Substitutions in a minibinder against a peptidyl-prolyl cis-trans isomerase

The starting design is a 64-residue minibinder that lays three helices and a short strand against its target, a peptidyl-prolyl cis-trans isomerase.

Target sequence: MTQAKAGDTLHLHYTGKLDDGSVFDSSQGREPLSFTLGSGQIIPGLDKGVTGMEEGEKRTVRVEPEEAYGEHHPERMQAVDRANIPDDIPTEPGTQLQVQTQDGQTVNVTVAEANEKELVLDANHPLAGKALTFDVELVKIDA

Starting binder: SPEEEAAITAMLPRVLEMLNEGRGLRLRPLDLDDPEEAEDYRAYLISMAFYRRKMRRVGRAIAQ

Backbone model:
């Protein structure tokens, strides 16, 4: 009965869900995720949550933001005047946009709010501040 | 990686300043119906630990 421990390479199927039940990512239809446990290759809460699993074991792992993608930072949100937004840009809340700086760098932002006068853009990572729930299956341990 | 996180963090003040001033915005909506853009967005979404795994190739550094 081999249990997953730091230094092992694991092969893991997962489905990641938010508190509203929506799936943000899944390995279904793809190869299992392969990583070395304890190496910093995956978010800390999932690394911790799969430690001690046996091959073929299924587990539900809850990960708080502090051990996932971090807290949401309100200072990374900014209201902009709709007059500055080209008319051909969709602006519904949830819309994913790229902002390109003049030196060619890009930042992903999400439309958080929209009204007649303003658009609130959020430059946080989309999973920032969110607790994550993973349904996992440990497919294989390469010790 | 700490290096990738630091570079993203350094870039945010400039982006936020531009948004705050409301001038010179260059916006492009993502086309998530395009499989290549959808996969790039997925890589961004899971980028911390999973990004390191997918970015064993060096050429996809944080300059994106």
């Amino acid at each position: 009965m081999t249990q997953a421990k730091a230094g092992d390479t694991l092969h893991l199927h997962y489905t990641g869900k938010l508190d509203d039940g929506s799936v943000f990512d899944s390995s279904q239809g793809r190869e299992p995720l392969s990583f070395t446990l304890g190496s910093g290759q995956i978010i800390p809460g999932l690394d911790k949550g799969v430690t001690g699993m046996e091959e073929g074991e299924k587990r539900t792992v809850r990960v708080e933001p502090e051990e996932a993608y971090g807290e949401h930072h309100p200072e990374r949100m900014q209201a902009v005047d709709r007059a500055n937004i080209p008319d051909d840009i969709p602006t519904e809340p949830g819309t994913q946009l790229q902002v390109q700086t003049q030196d060619g760098q890009t930042v992903n932002v999400t439309v958080a709010e929209a009204n007649e006068k303003e658009l609130v853009l959020d430059a946080n990572h989309p999973l920032a501040g969110k607790a994550l729930t993973f349904d996992v299956e440990l497919v294989k341990i390469d010790a | 990686s700490p290096e990738e996180e630091a570079a993203i963090t350094a870039m945010l003040p400039r982006v936020l300043e531009m948004l705050n001033e409301g001038r010179g915005l260059r916006l492009r909506p993502l086309d998530l119906d395009d499989p290549e853009e959808a996969e790039d967005y997925r890589a961004y979404l899971i980028s911390m630990a999973f990004y390191r795994r997918k970015m064993r190739r060096v050429g996809r550094a944080i300059a994106q």

The binder's first helix rests against target Arg76, Gln78, Val80 and Val107. Its strand and the following loop pair through backbone hydrogen bonds with target Gln96, Gln98 and Gln100, while its other helices reach target Tyr14, Asp25, Tyr69 and Pro126. All structures and binding outcomes here are computed, and none has been checked by experiment.

Each mutant is compared with the parent sequence, the best design up to that point. Residues belong to the binder unless marked as the target's.

1. What does Arg28Ile do in the strand? Result: Computed binding is about the same, so the parent sequence stays. Isoleucine gives up a side-chain hydrogen bond to target Gln98 and rests against target Gln100. The backbone pairing with target Gln98 survives.

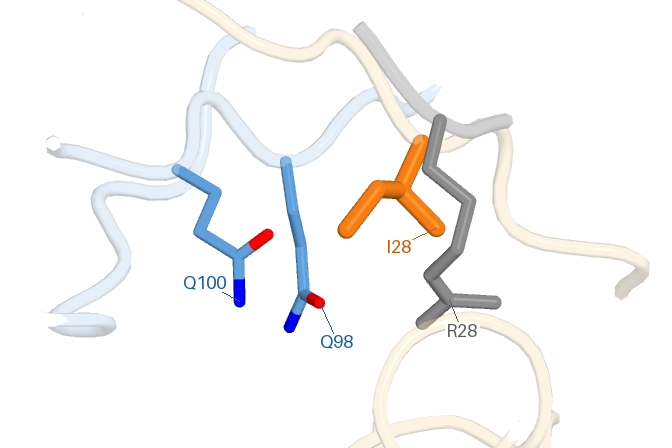
Arg28Ile is shown with the old side chain in gray, the new one in orange, and target Gln98 and Gln100 in blue. These views use one predicted model apiece and draw its polar contacts as dashes; the text counts only contacts that most of the models share.

2. How does Ile46Leu fare in the second helix? Result: Predicted affinity falls, and Ile46 stays. Isoleucine contacts target Asp25, and its backbone hydrogen-bonds to target Tyr69. The mutant cannot be placed reliably. Since these side chains are isomers, the site may be sensitive to where the chain branches.

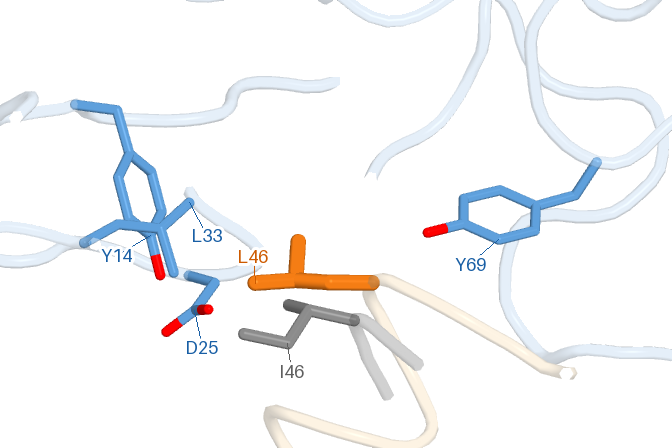
Ile46Leu is shown with target Tyr14, Asp25, Leu33 and Tyr69.

3. What follows from Arg26Gln in the strand? Result: Predicted affinity holds level, and the substitution is not kept. Both residues pair with target Gln100 through the backbone, which apparently does not depend on arginine's charge.

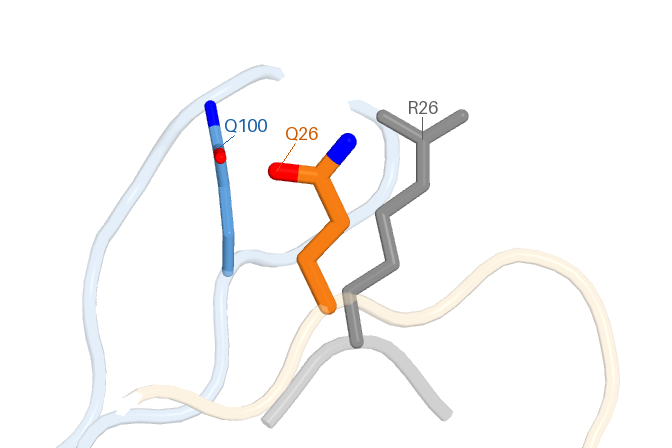
Arg26Gln appears beside target Gln100.

4. What happens with Leu45Met in the second helix and Phe50Leu in the third? Result: The pair is disfavored by the calculation and dropped. In the parent sequence, Leu45 lies against target Pro126 and Leu127, and Phe50 against target Tyr14 and Leu33. A more flexible chain or a missing ring could loosen this nonpolar fit, but the mutant's position is uncertain and neither substitution is isolated.

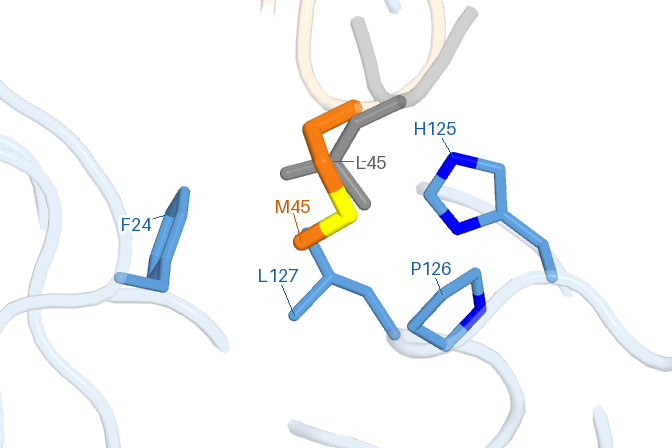
Leu45Met is shown with target Phe24, His125, Pro126 and Leu127.

5. What is the effect of Leu25Ala in the strand? Result: Computed binding goes up, and this mutant becomes the parent sequence. Leucine only grazes target Asn84 and Ile85, whereas alanine sits against target Thr101. Val15 also reaches that threonine and Leu12 meets target Ala123, although Leu16 leaves target Arg76. The smaller side chain may let the strand and first helix settle differently.

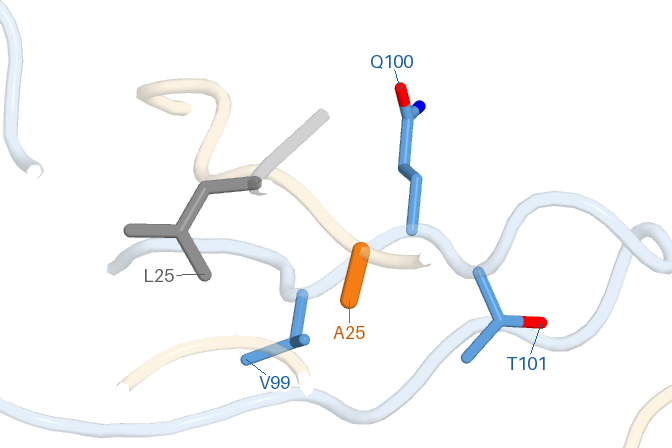
Leu25Ala is shown near target Val99, Gln100 and Thr101, with the old binder laid onto the new pose.

6. How does Ile62Leu fare in the third helix? Result: The calculation has no clear preference, and the parent sequence stays. Neither residue keeps a consistent contact with the target, which fits the level outcome.

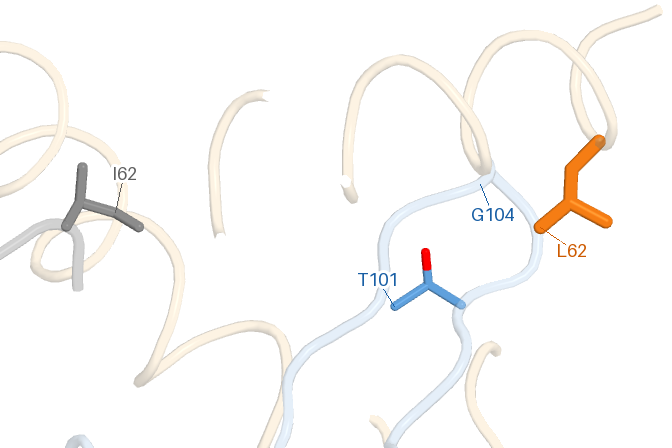
Ile62Leu is shown near target Thr101 and Gly104, with the old binder laid onto the new pose.

7. What does Arg28Ile do now that Ala25 is present? Result: Computed binding is again little changed, and Arg28 stays. The binder shifts, but either residue pairs with the backbone of target Gln98 and leans on target Gln100.

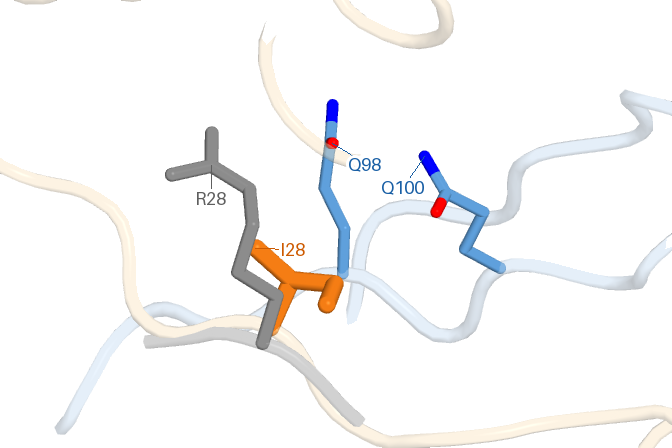
Arg28Ile appears with target Gln98 and Gln100.

8. What comes of Ala25Glu in the strand with Gly59His in the third helix? Result: Predicted affinity falls sharply, and both are discarded. Glutamate loses alanine's contact with target Thr101, the binder shifts, and Gly24 loses its backbone pairing with target Gln102. A longer, charged residue may unsettle the start of the strand. Position 59 has no lasting target contact in either form, but histidine could act through the binder's fold.

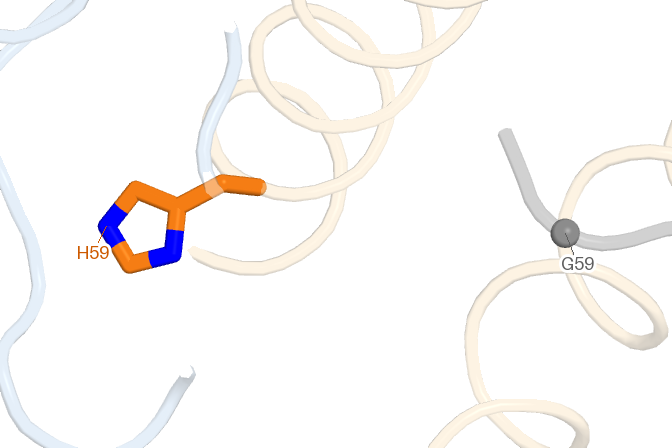
Gly59His is shown with the old binder laid onto the new pose and no target residue close enough to draw.

9. How do Asn20Leu in the first helix and Leu30Arg after the strand fare? Result: This mutant is predicted to bind much more weakly and is set aside. Asn20 hydrogen-bonds to the backbone of target Asp81, which leucine's side chain cannot do. Leu30 lies across target Gln96 and Gln98, where arginine may fit less well. Without a dependable model of the mutant complex, the cause remains open.

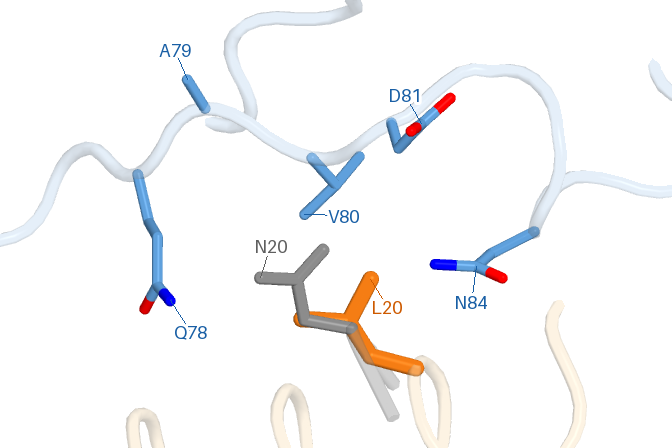
Asn20Leu is shown with target Gln78, Val80, Asp81 and Asn84.

10. What happens when Arg28Ile in the strand joins Met48Pro and Ile62Leu in the third helix? Result: Predicted affinity rises greatly, and all three enter the parent sequence. Met48 contacts target Tyr69, while proline also reaches target Ile42 and Ile43. As the binder shifts, Ile28 lies against target Gln98 and Gln100, and Leu62 brushes target Thr101. Proline's compact, nonpolar ring plausibly suits both its patch and the start of a helix. The other substitutions are neutral alone, which points to proline, though the combination may matter.

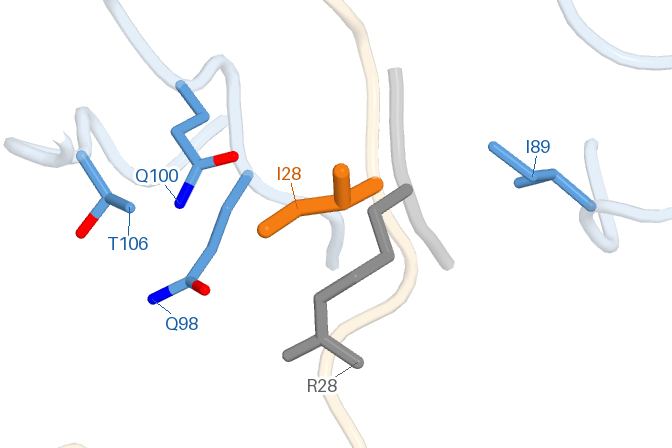
Arg28Ile is shown with target Ile89, Gln98, Gln100 and Thr106.

11. What do Leu16Phe, Leu19Tyr and Asn20Leu do in the first helix? Result: Computed binding hardly moves, and none is kept. Phenylalanine trades target Met77 for target Val109 and Leu121. Tyrosine exchanges nonpolar contacts with target Val80, Ile85 and Val99 for a hydrogen bond to the backbone of target Asn84. Leu20 lacks asparagine's hydrogen bonds but touches target Gln78 and Val80. The gains and losses may cancel.

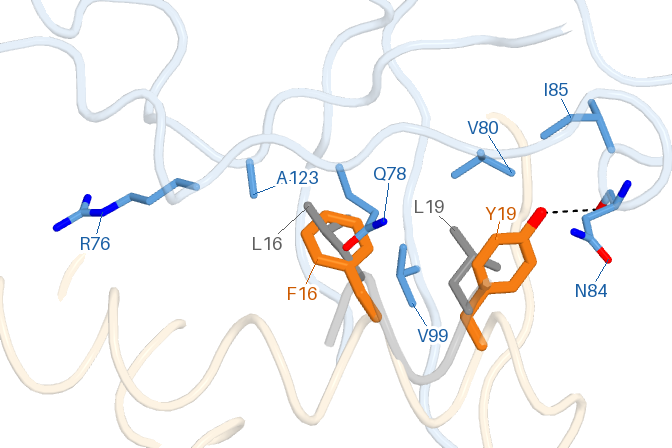
Leu16Phe and Leu19Tyr appear with target Gln78, Val80, Asn84, Ile85, Val99 and Ala123.

12. What follows from Glu17Ile and Leu19Arg in the first helix with Tyr41Phe in the second? Result: Computed binding goes down steeply, so the parent sequence stays. There, Glu17 hydrogen-bonds to target Gln78, Leu19 nestles among target Val80, Ile85 and Val99, and Tyr41 meets target Gln96 and Pro126. Placing a charge in Leu19's nonpolar site is a plausible cost, but the mutant has no reliable placement and any of the three could contribute.

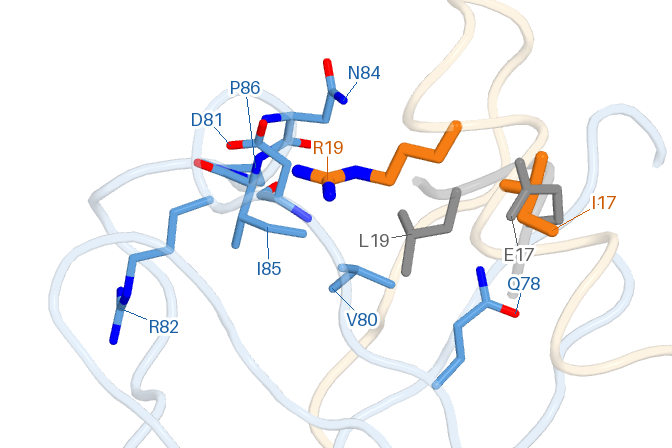
Leu19Arg and Glu17Ile are shown near target Gln78, Val80, Asn84 and Ile85, with the mutant laid onto the earlier design's pose.

13. How do Leu45Ile in the second helix and Arg57Glu in the third fare? Result: Predicted affinity is essentially unchanged, and neither is adopted. Isoleucine preserves leucine's nonpolar contacts with target Phe24, Pro126 and Leu127. Glutamate touches target Gln105 more lightly than arginine does, at no evident cost.

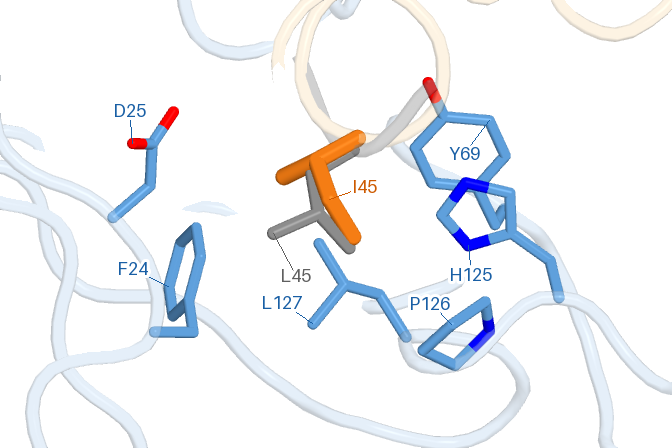
Leu45Ile is shown with target Phe24, Tyr69, Pro126 and Leu127.

14. What is the effect of Leu12Gln in the first helix, Ile28Arg in the strand and Val58Ala in the third helix? Result: The set is strongly disfavored by the calculation and dropped. Leu12 and Val58 both cover target Val107, which glutamine leaves and alanine only skims. Gln12 gains hydrogen bonds to target Arg76 and Ala123, and Arg28 to target Gln98, but these seem not to repay the lost nonpolar contact.

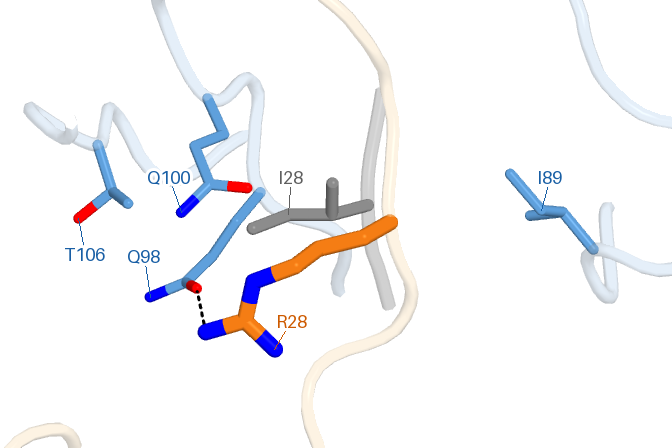
Ile28Arg appears with target Ile89, Gln98, Gln100 and Thr106.

15. What do Glu5Asp in the first helix and Ala61Thr in the third do? Result: They are predicted to diminish binding greatly and are not kept. Glu5 forms a salt bridge with target Arg76, which the shorter aspartate scarcely reaches. Threonine adds a hydrogen bond to target Asp103, while Leu12 loses target Val107. The broken salt bridge is a plausible cause, though threonine's bulk may also matter.

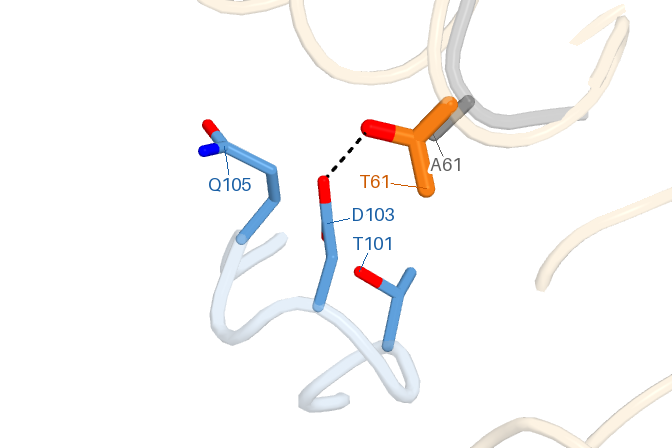
Ala61Thr is shown with target Thr101, Asp103 and Gln105.

16. What comes of Pro13Ile in the first helix with Arg42His in the second? Result: The mutant is predicted to bind more tightly and becomes the parent sequence. Arg42 touches target Asp25 and Arg30, bringing like charges together at the latter. Histidine, usually neutral, hydrogen-bonds to both and probably eases the repulsion. Position 13 only grazes target Glu75 and Gln78 either way, but removing proline could steady the helix, so the credit cannot be assigned.

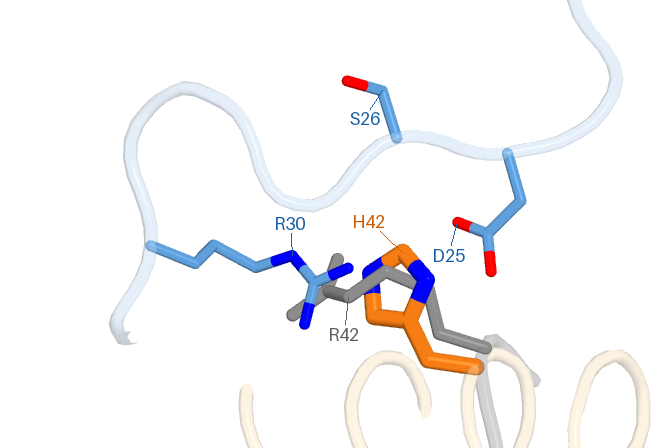
Arg42His is shown with target Asp25, Ser26 and Arg30.

17. How do Ser47Tyr, just before the third helix, and Arg57Asn within it fare? Result: Computed binding is comparable, and the parent sequence stays. Tyrosine swaps hydrogen bonds with target Gln41 and Tyr69 for contacts with target Leu33 and Ile42, apparently an even trade. Position 57 remains in glancing contact with target Gln105.

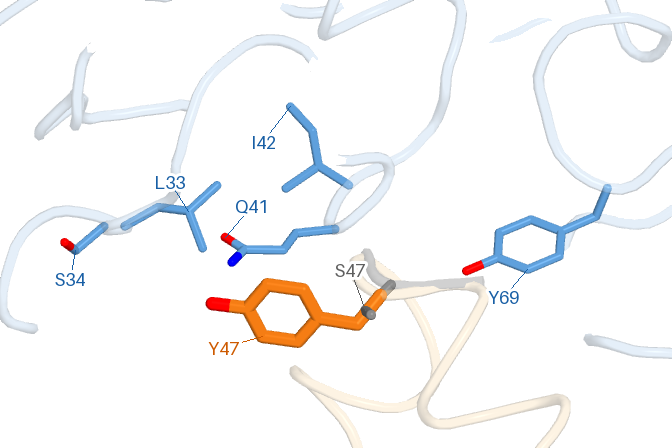
Ser47Tyr appears with target Leu33, Gln41, Ile42 and Tyr69.

The best design overall is mutant 16, which carries Pro13Ile, Leu25Ala, Arg28Ile, Arg42His, Met48Pro and Ile62Leu. Its interface is modelled with confidence, and it is predicted to bind far more tightly than the starting design.

Final binder: SPEEEAAITAMLIRVLEMLNEGRGARLIPLDLDDPEEAEDYHAYLISPAFYRRKMRRVGRALAQ

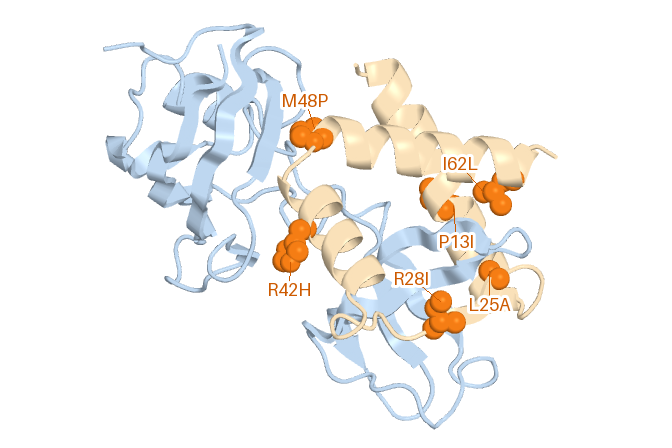
The final complex is shown with the target in pale blue, the binder in pale orange and side chains that differ from the start as orange spheres.

Against this target, the predictions favor a strand whose backbone pairs with target Gln98 and Gln100, flanked by nonpolar contacts. Side chains at 26 and 28 have some freedom, while a small one is preferred at 25. On one flank, Leu12 and Val58 cover target Val107, and Leu19 meets target Val80, Ile85 and Val99. On the other, the favored designs have leucine or isoleucine at 45, isoleucine at 46, and proline at 48 against target Ile42, Ile43 and Tyr69. Their polar contacts include Glu5, long enough to reach target Arg76, and His42 beside target Asp25 and Arg30.

The predictions argue against leucine at 46. Less certainly, because these substitutions come in groups, they also discourage charges at 19, 25 and 30, arginine at 42, a polar residue at 12, and shorter side chains at 5 and 58.